Side-chain replacements in a minibinder against a bacterial COQ10 START domain protein

The target was a bacterial coenzyme Q-binding protein containing a COQ10 START domain. Its site was a broad, largely hydrophobic surface built from strands, helices and loops, rich in aromatic residues and with some charged ones among them. The binder had 70 residues, arranged as two helices joined by a loop.

Target sequence: MPHIAEKRRLPWSPEQMFDLVADVRRYPEFLPWVVATRIRSENESEMIADMLVGFSALKEKFTSRVRFDRPRGIVVEYLDGPLRKLENNWAFAPDGEGGCIVDFQVDFAFRNVIFEKLAGQYLDSAFRKMVAAFETRAEALYGSSRSSATSVA

Starting binder: NDKKELKREMLSGLLVVLMSLAQYLIAMAMYSSSSSGDSSPSKIKKLAEEILEEVFEEMVKIIEKLLEEQ

Predicted complex (target, then binder):
Amino acid sequence: MPHIAEKRRLPWSPEQMFDLVADVRRYPEFLPWVVATRIRSENESEMIADMLVGFSALKEKFTSRVRFDRPRGIVVEYLDGPLRKLENNWAFAPDGEGGCIVDFQVDFAFRNVIFEKLAGQYLDSAFRKMVAAFETRAEALYGSSRSSATSVA
Amino acid sequence: NDKKELKREMLSGLLVVLMSLAQYLIAMAMYSSSSSGDSSPSKIKKLAEEILEEVFEEMVKIIEKLLEEQ
């Protein structure tokens, strides 16, 4: 089963990073391809949410359970959708200097086993390239006026 | 037909996986946009979108090649 993981030191605090990731209502504002979110239920430790995702001619709706342990972590698991499995695990730990070590993990399974093997290998490599390209492009946008983010994995 | 439905299934799953990976890209850079102010979040979103589209298009080729071999 494909597993993608990344660990990175970022200058925001664990609370700030947690609050960004936990803000499911605002996902359409800042995430690519998220068209809408609907919160079915929510309390301090759990949310059930529907998401509508769209790109090109594709539109997909899925339901997630989001478990909160503020500010230490967020676990997102699929209850219904186009995959056999999708689970995100976020951990936020203090870096000792006011920032955060962010640990991001994704486990996923496609319904087609052959495609899953091909996709798992390709997506891990592609993710590494996406992170590097994004870091380079974001640095160009915001320049030397920022503290550098660094990978700790 | 059967290949068309398999392609649709694979692409739908891919879309959701890539959206999940985009959450990390956005989290990685959002502190920069909040420091800059105003329209920076939409620039970060657009950058992530462009990168994700490239990966999606490459995966379409992989899916099509797989289906040709079926």
């Amino acid at each position: 089963m494909p597993h993608i993981a990344e660990k990175r030191r970022l200058p925001w605090s664990p609370e700030q990073m947690f609050d960004l990731v936990a803000d499911v209502r605002r996902y359409p504002e800042f995430l690519p391809w998220v068209v809408a979110t609907r919160i079915r239920s929510e309390n301090e430790s759990e949310m059930i949410a529907d998401m509508l995702v769209g790109f090109s001619a594709l539109k997909e709706k899925f339901t997630s359970r989001v478990r909160f342990d503020r500010p230490r972590g967020i676990v997102v698991e699929y209850l219904d959708g186009p995959l056999r499995k999708l689970e995100n695990n976020w951990a936020f730990a203090p870096d000792g200097e006011g920032g955060c070590i962010v640990d991001f993990q994704v486990d996923f399974a496609f319904r087609n086993v052959i495609f899953e093997k091909l996709a798992g290998q390709y997506l891990d490599s592609a993710f590494r390239k996406m992170v590097a390209a994004f870091e380079t492009r974001a640095e160009a946008l915001y320049g030397s006026s920022r503290s550098s983010a660094t990978s700790v994995a | 037909n059967d290949k068309k439905e398999l392609k649709r299934e694979m692409l739908s799953g891919l879309l959701v996986v890539l959206m999940s990976l985009a959450q990390y890209l956005i989290a990685m850079a959002m502190y920069s946009s909040s420091s800059s102010g105003d329209s920076s979040p939409s620039k970060i979103k657009k950058l992530a979108e462009e990168i994700l589209e490239e990966v999606f298009e490459e995966m379409v080729k992989i899916i099509e090649k797989l289906l040709e071999e079926q």

All structures and binding outcomes described here were predicted by computer, not measured. Each design was made from the template, meaning the best binder up to that point, and compared with it. Replacements always refer to binder residues.

The first design combined G13E and S33V, both in helix 1. G13 had only grazed target P82, L83 and F110, and S33 had just reached target Y142. The variant was predicted to be a better binder than the starting sequence, and it became the template. E13 rested against the same three target residues and hydrogen bonded to the backbone of target R111, while V33 settled against target Y142. Both probably filled space that the smaller residues had left open, though their contributions could not be separated.

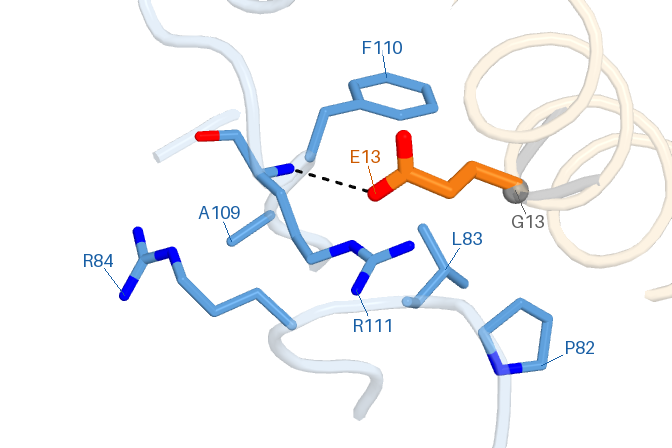
G13E with target P82, L83, F110 and R111, showing the old side chain in gray, the new one in orange and target residues in blue. These views use one predicted model apiece and draw its polar contacts as dashes; the discussion ignores those that don't recur across predictions.

Design 2 paired L11D in helix 1 with M59E in helix 2. L11 had touched target L58, and M59 had lain against target F115, A119 and Y122. Predicted affinity dropped sharply. D11 stayed beside target L58, while E59 gave up target F115 and A119, touched A126 and formed a salt bridge with K129. Placing two carboxylates against nonpolar surface likely cost more than the salt bridge returned.

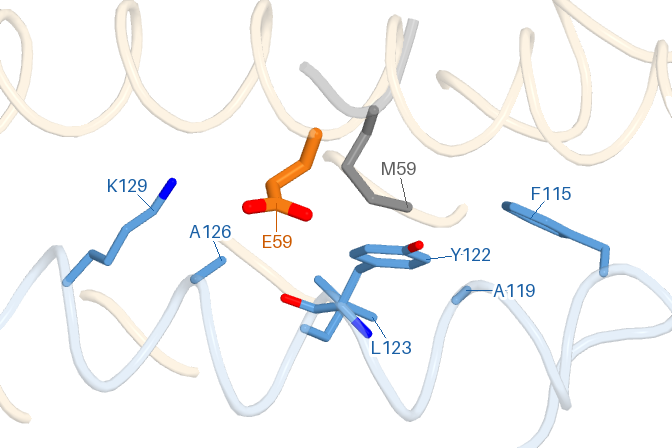
M59E with target F115, A119, Y122, A126 and K129.

Design 3 carried F56Y and I63V in helix 2, where F56 had contacted target W33, F55 and L58, and I63 had contacted target F115. With these replacements, the modelled binder held the target about as firmly, and the template was kept. Y56 lost target W33 but retained the other two, and V63 still reached F115. These conservative changes apparently preserved enough hydrophobic contact.

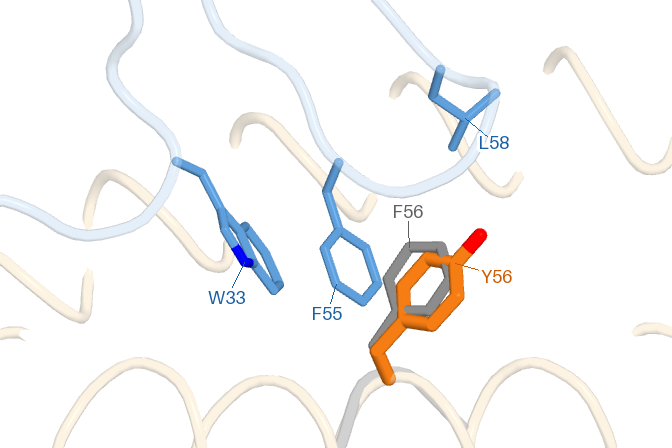
F56Y with target W33, F55 and L58.

Design 4 introduced L21M and E54L. L21, in the middle of helix 1, had sat among target I4, F104, V106, F127 and M130. E54, in helix 2, had formed a salt bridge with target R137. The variant came out neither stronger nor weaker in the prediction. M21 traded target F104 and V106 for L123, and L54 made no lasting contact. Methionine seemed a workable hydrophobic substitute, and the salt bridge looked dispensable in this combination.

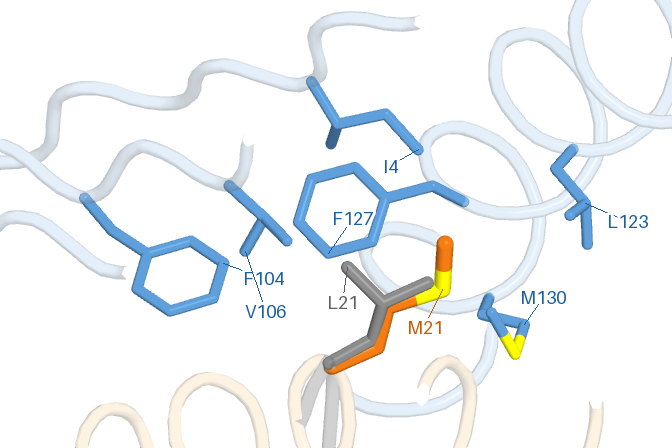
L21M with target I4, F104, V106, L123, F127 and M130.

Design 5 made the replacement S39E in the binder's loop, where the serine had no persistent contact with the target. Against the template, it was predicted to leave binding essentially unchanged. E39 found no partner either, so the added charge presumably stayed in solvent.

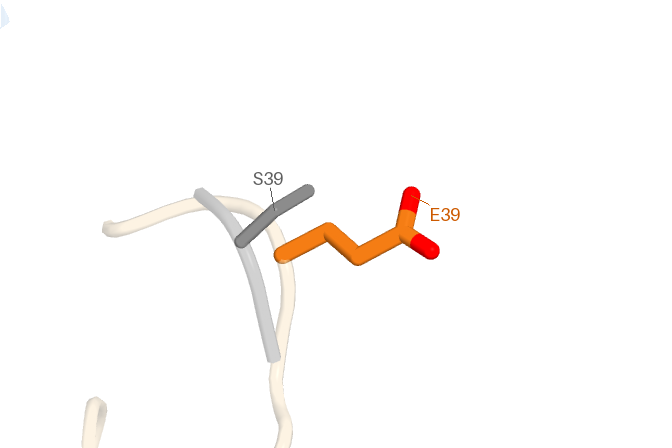
S39E, with no target residue near enough to be drawn.

Design 6 combined L15A and L47D. L15, in helix 1, had touched target W33, V53, F55 and E60, and L47, in helix 2, had touched target F134, R137 and A138. The variant was a worse predicted binder than the template. A15 reached only target W33. D47 gained a salt bridge to target R137 and a hydrogen bond to Y142, but remained against F134. The space vacated at position 15, the charge beside an aromatic ring, or both could have been responsible.

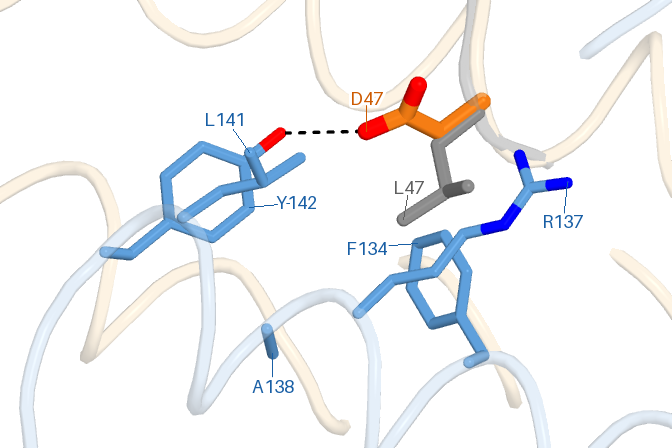
L47D with target F134, R137, A138 and Y142.

Design 7 carried M59E alone, again removing the methionine that lay on target F115, A119 and Y122. Computed affinity went down. This time E59 touched only target L123, suggesting that the patch needed a nonpolar side chain to cover it. The decline was smaller than in design 2, which implied that L11D had added to the loss there.

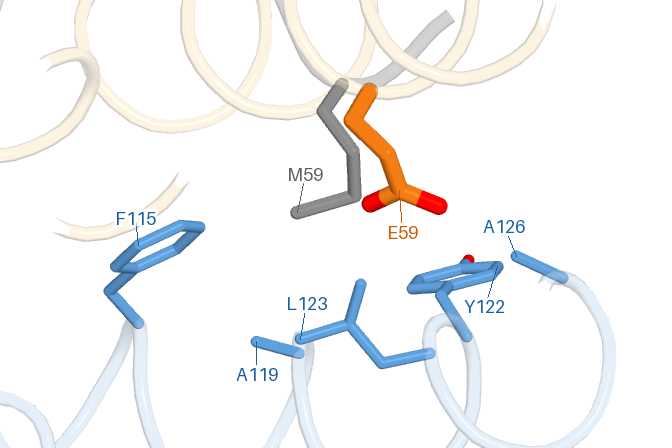
M59E with target F115, A119, Y122 and L123.

Design 8 had M10I and Y24M, both in helix 1. M10 had contacted target N112 and F115. Y24 had lain among target E6, R8, W90, F104, F127 and V131, with a hydrogen bond to R8. The binder was predicted to hold the target just about as firmly. I10 exchanged target N112 for F110, and M24 lost the hydrogen bond and target V131 but picked up V102. Hydrophobic filling may have mattered more here than that hydrogen bond.

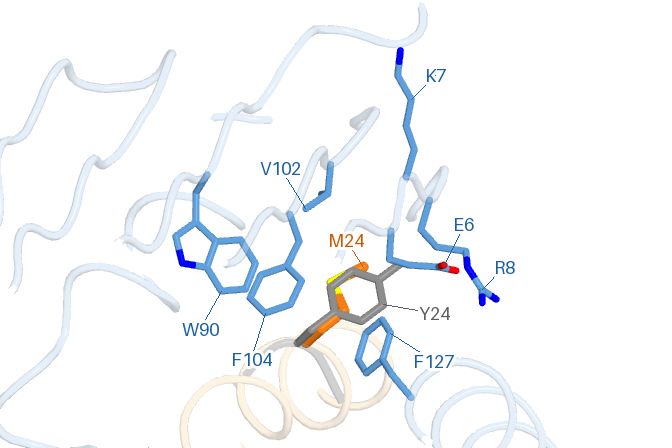
Y24M with target E6, R8, W90, V102, F104 and F127.

Design 9 placed L18D and A29P in helix 1, where L18 had rested on target W33 and A29 on target F134. Of variant and template, the variant was the weaker binder in the model. D18 remained against the tryptophan, and P29 contacted target L10 and W12 instead of F134. Binder Q23 also lost target L31 and W90. A partly buried charge and a proline, which disrupts helical backbone hydrogen bonding, were both plausible causes.

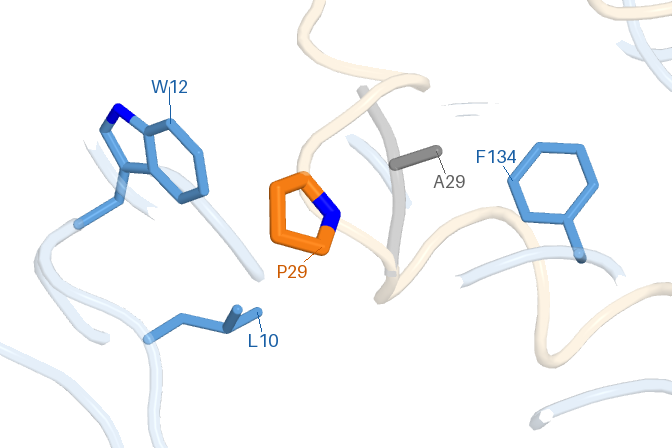
A29P with target L10, W12 and F134.

Design 10 joined L15Y with M28E. L15 had touched target W33, V53, F55 and E60, and M28, further along helix 1, had touched target R8, V131 and E135. The pair was predicted to make the binder poorer. Y15 swapped target F55 for L58, and neighbouring binder residues L11, S12 and L18 lost contacts. E28 formed salt bridges with target R8 and R146 but sat close to the like-charged E135. Crowding by the tyrosine or repulsion at the glutamate may have outweighed the new ion pairs.

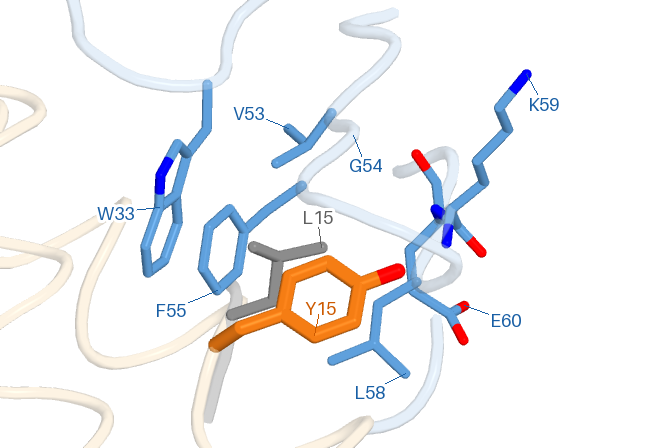
L15Y with target W33, V53, F55, L58 and E60.

Design 11 made the single replacement L21F, at the leucine surrounded by target I4, F104, V106, F127 and M130. The variant was predicted to be about as good a binder as the template. Like the earlier methionine, F21 contacted target I4, L123, F127 and M130. This pocket appeared to accept several nonpolar shapes without rewarding extra bulk.

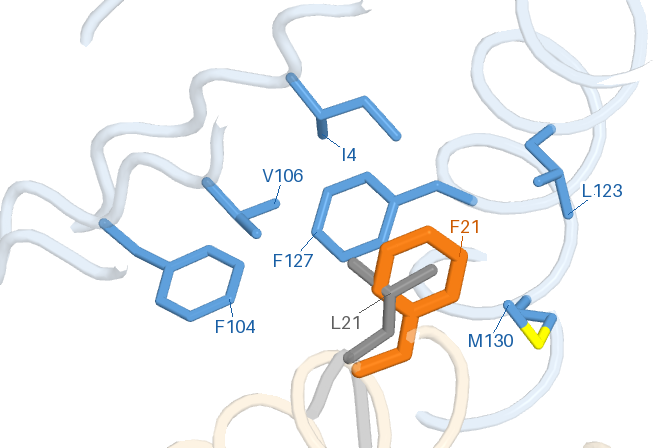
L21F with target I4, F104, V106, L123, F127 and M130.

Design 12 carried L47A, shortening the side chain that had met target F134, R137 and A138. Predicted affinity stayed flat. A47 kept only target R137, while binder I44 picked up A138, perhaps in compensation. Since the leucine's bulk seemed unnecessary, the loss in design 6 more likely came from L15A or from the aspartate's charge.

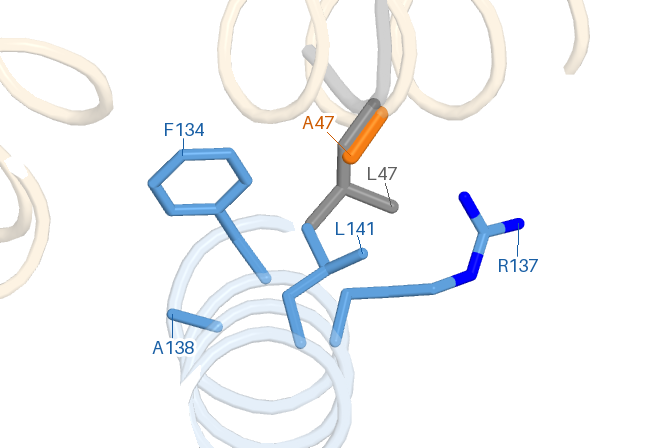
L47A with target F134, R137 and A138.

Design 13 introduced L11F, whose leucine had touched only target L58. With this replacement, the modelled binder held the target less firmly. F11 still touched target L58, and the only contact lost was a distant one between binder P41 and target F30. The contacts did not explain the result.

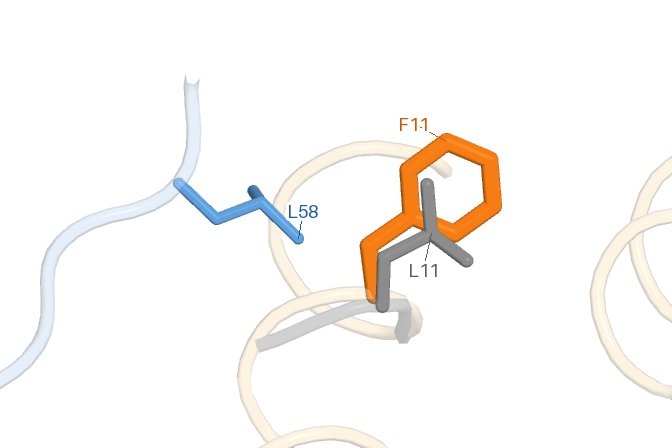
L11F with target L58.

Design 14 combined L21Y and A27V in helix 1. L21 had occupied the pocket lined by target I4, F104, V106, F127 and M130, and A27 had touched target W90. The variant was computed to be weaker than the template. Y21 lost target F104 and V106 and hydrogen bonded to the backbone of L123, while V27 added target L20. As phenylalanine had been tolerated at position 21, suspicion fell on burying the tyrosine hydroxyl or on valine's branched shape, which suits a helix less well than alanine.

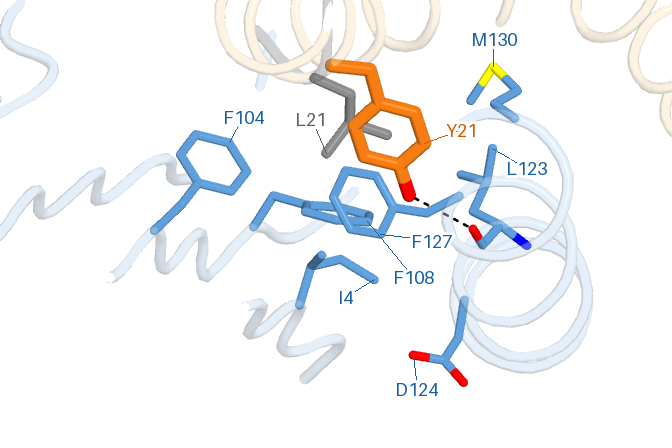
L21Y with target I4, F104, L123, F127 and M130.

Design 15 paired the reversion E13G with M59K. E13 had contacted target P82, L83 and F110 and the backbone of R111, and M59 had covered target F115, A119 and Y122. Against the template, these replacements left a poorer predicted binder. G13 made only glancing contact and lost the hydrogen bond, and K59 kept only target Y122. The result was consistent with position 59 disfavoring either charge, although the reversion could also have accounted for it.

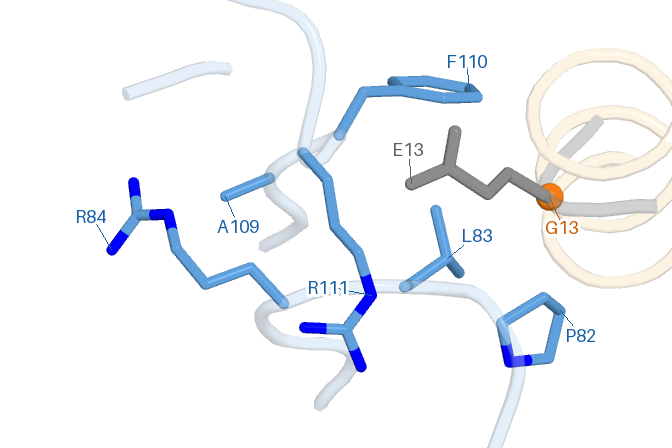
E13G with target P82, L83, F110 and R111.

Design 16 carried S32K near the end of helix 1, where the serine had touched target Y142. The variant was a better binder in the prediction and became the template. K32 lay against both target A138 and Y142. Binder M28 and Y31 also gained contact with target L10, and binder D38 hydrogen bonded to target Y142. No salt bridge appeared for the lysine, so its long aliphatic stem and a better-seated helix end were the likelier explanations.

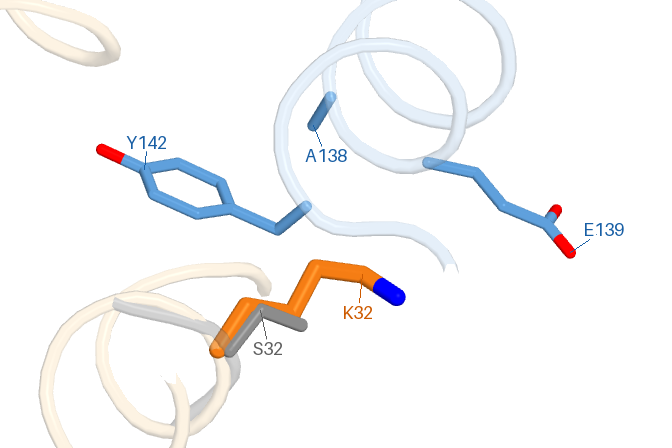
S32K with target A138, E139 and Y142.

Design 17 made the replacement Y31L next door, where the tyrosine had rested on target L10, P11 and W12. Predicted affinity fell. L31 kept all three partners, but binder M28 lost target L10, M30 lost target W12, and Q23 lost target W90. The broad aromatic ring may have seated this end of the helix in a way leucine could not.

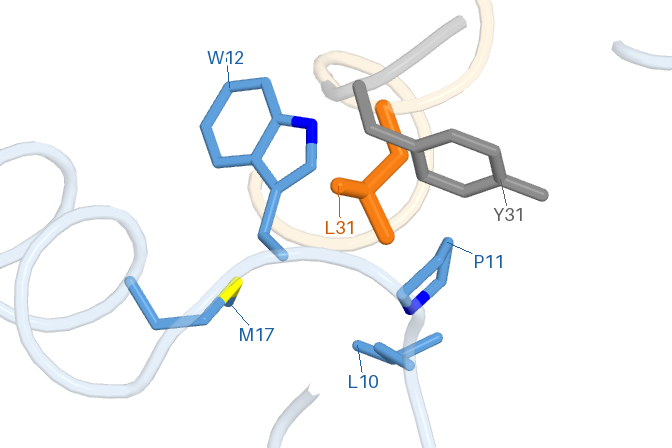
Y31L with target L10, P11 and W12.

Design 18 carried I44F early in helix 2, where the isoleucine had touched target F134 and Y142. The binder was expected to hold the target less firmly. F44 added target A138 and L141, yet binder L15 lost target E60, and binder M30 lost target W12 and F30. The larger ring may have nudged helix 1 out of place, offsetting its local gains.

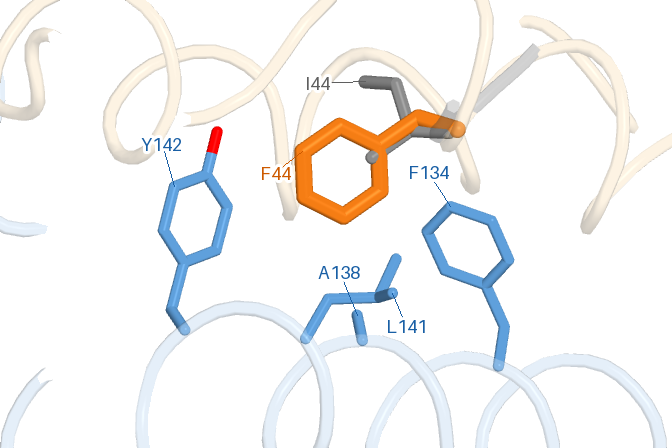
I44F with target F134, A138, L141 and Y142.

The best binder overall was design 16, which carried G13E, S33V and S32K. It was predicted to bind far better than the starting sequence, with a confidently modelled interface.

Final binder: NDKKELKREMLSELLVVLMSLAQYLIAMAMYKVSSSGDSSPSKIKKLAEEILEEVFEEMVKIIEKLLEEQ

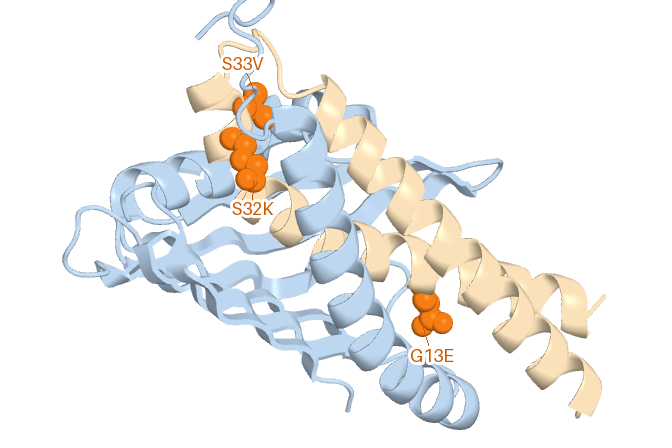
The final complex, with the target in pale blue, the binder in pale orange and side chains that differ from the start as orange spheres.

The predictions favored a binder that kept its long hydrophobic face and extended its small residues at the margins. In helix 1, that meant leucine at 15 against target W33, V53 and F55, a nonpolar residue at 21 near target F127, and a large hydrophobic side chain at 24 near target W90 and F104. Leucine did better than phenylalanine at 11, and tyrosine better than leucine at 31. In helix 2, the models favored isoleucine over phenylalanine at 44 and methionine at 59 over the patch around target F115 and Y122. Binder positions 39 and 47 tolerated glutamate and alanine respectively.

The predicted gains came from lysine at 32 beside target A138 and Y142, and jointly from glutamate at 13 near the backbone of target R111 and valine at 33 on target Y142. The predictions argued against trading hydrophobic contacts for charges, even where a salt bridge formed, and against added bulk at 11 and 44. Less directly, they also disfavored resizing position 15 or putting proline within helix 1.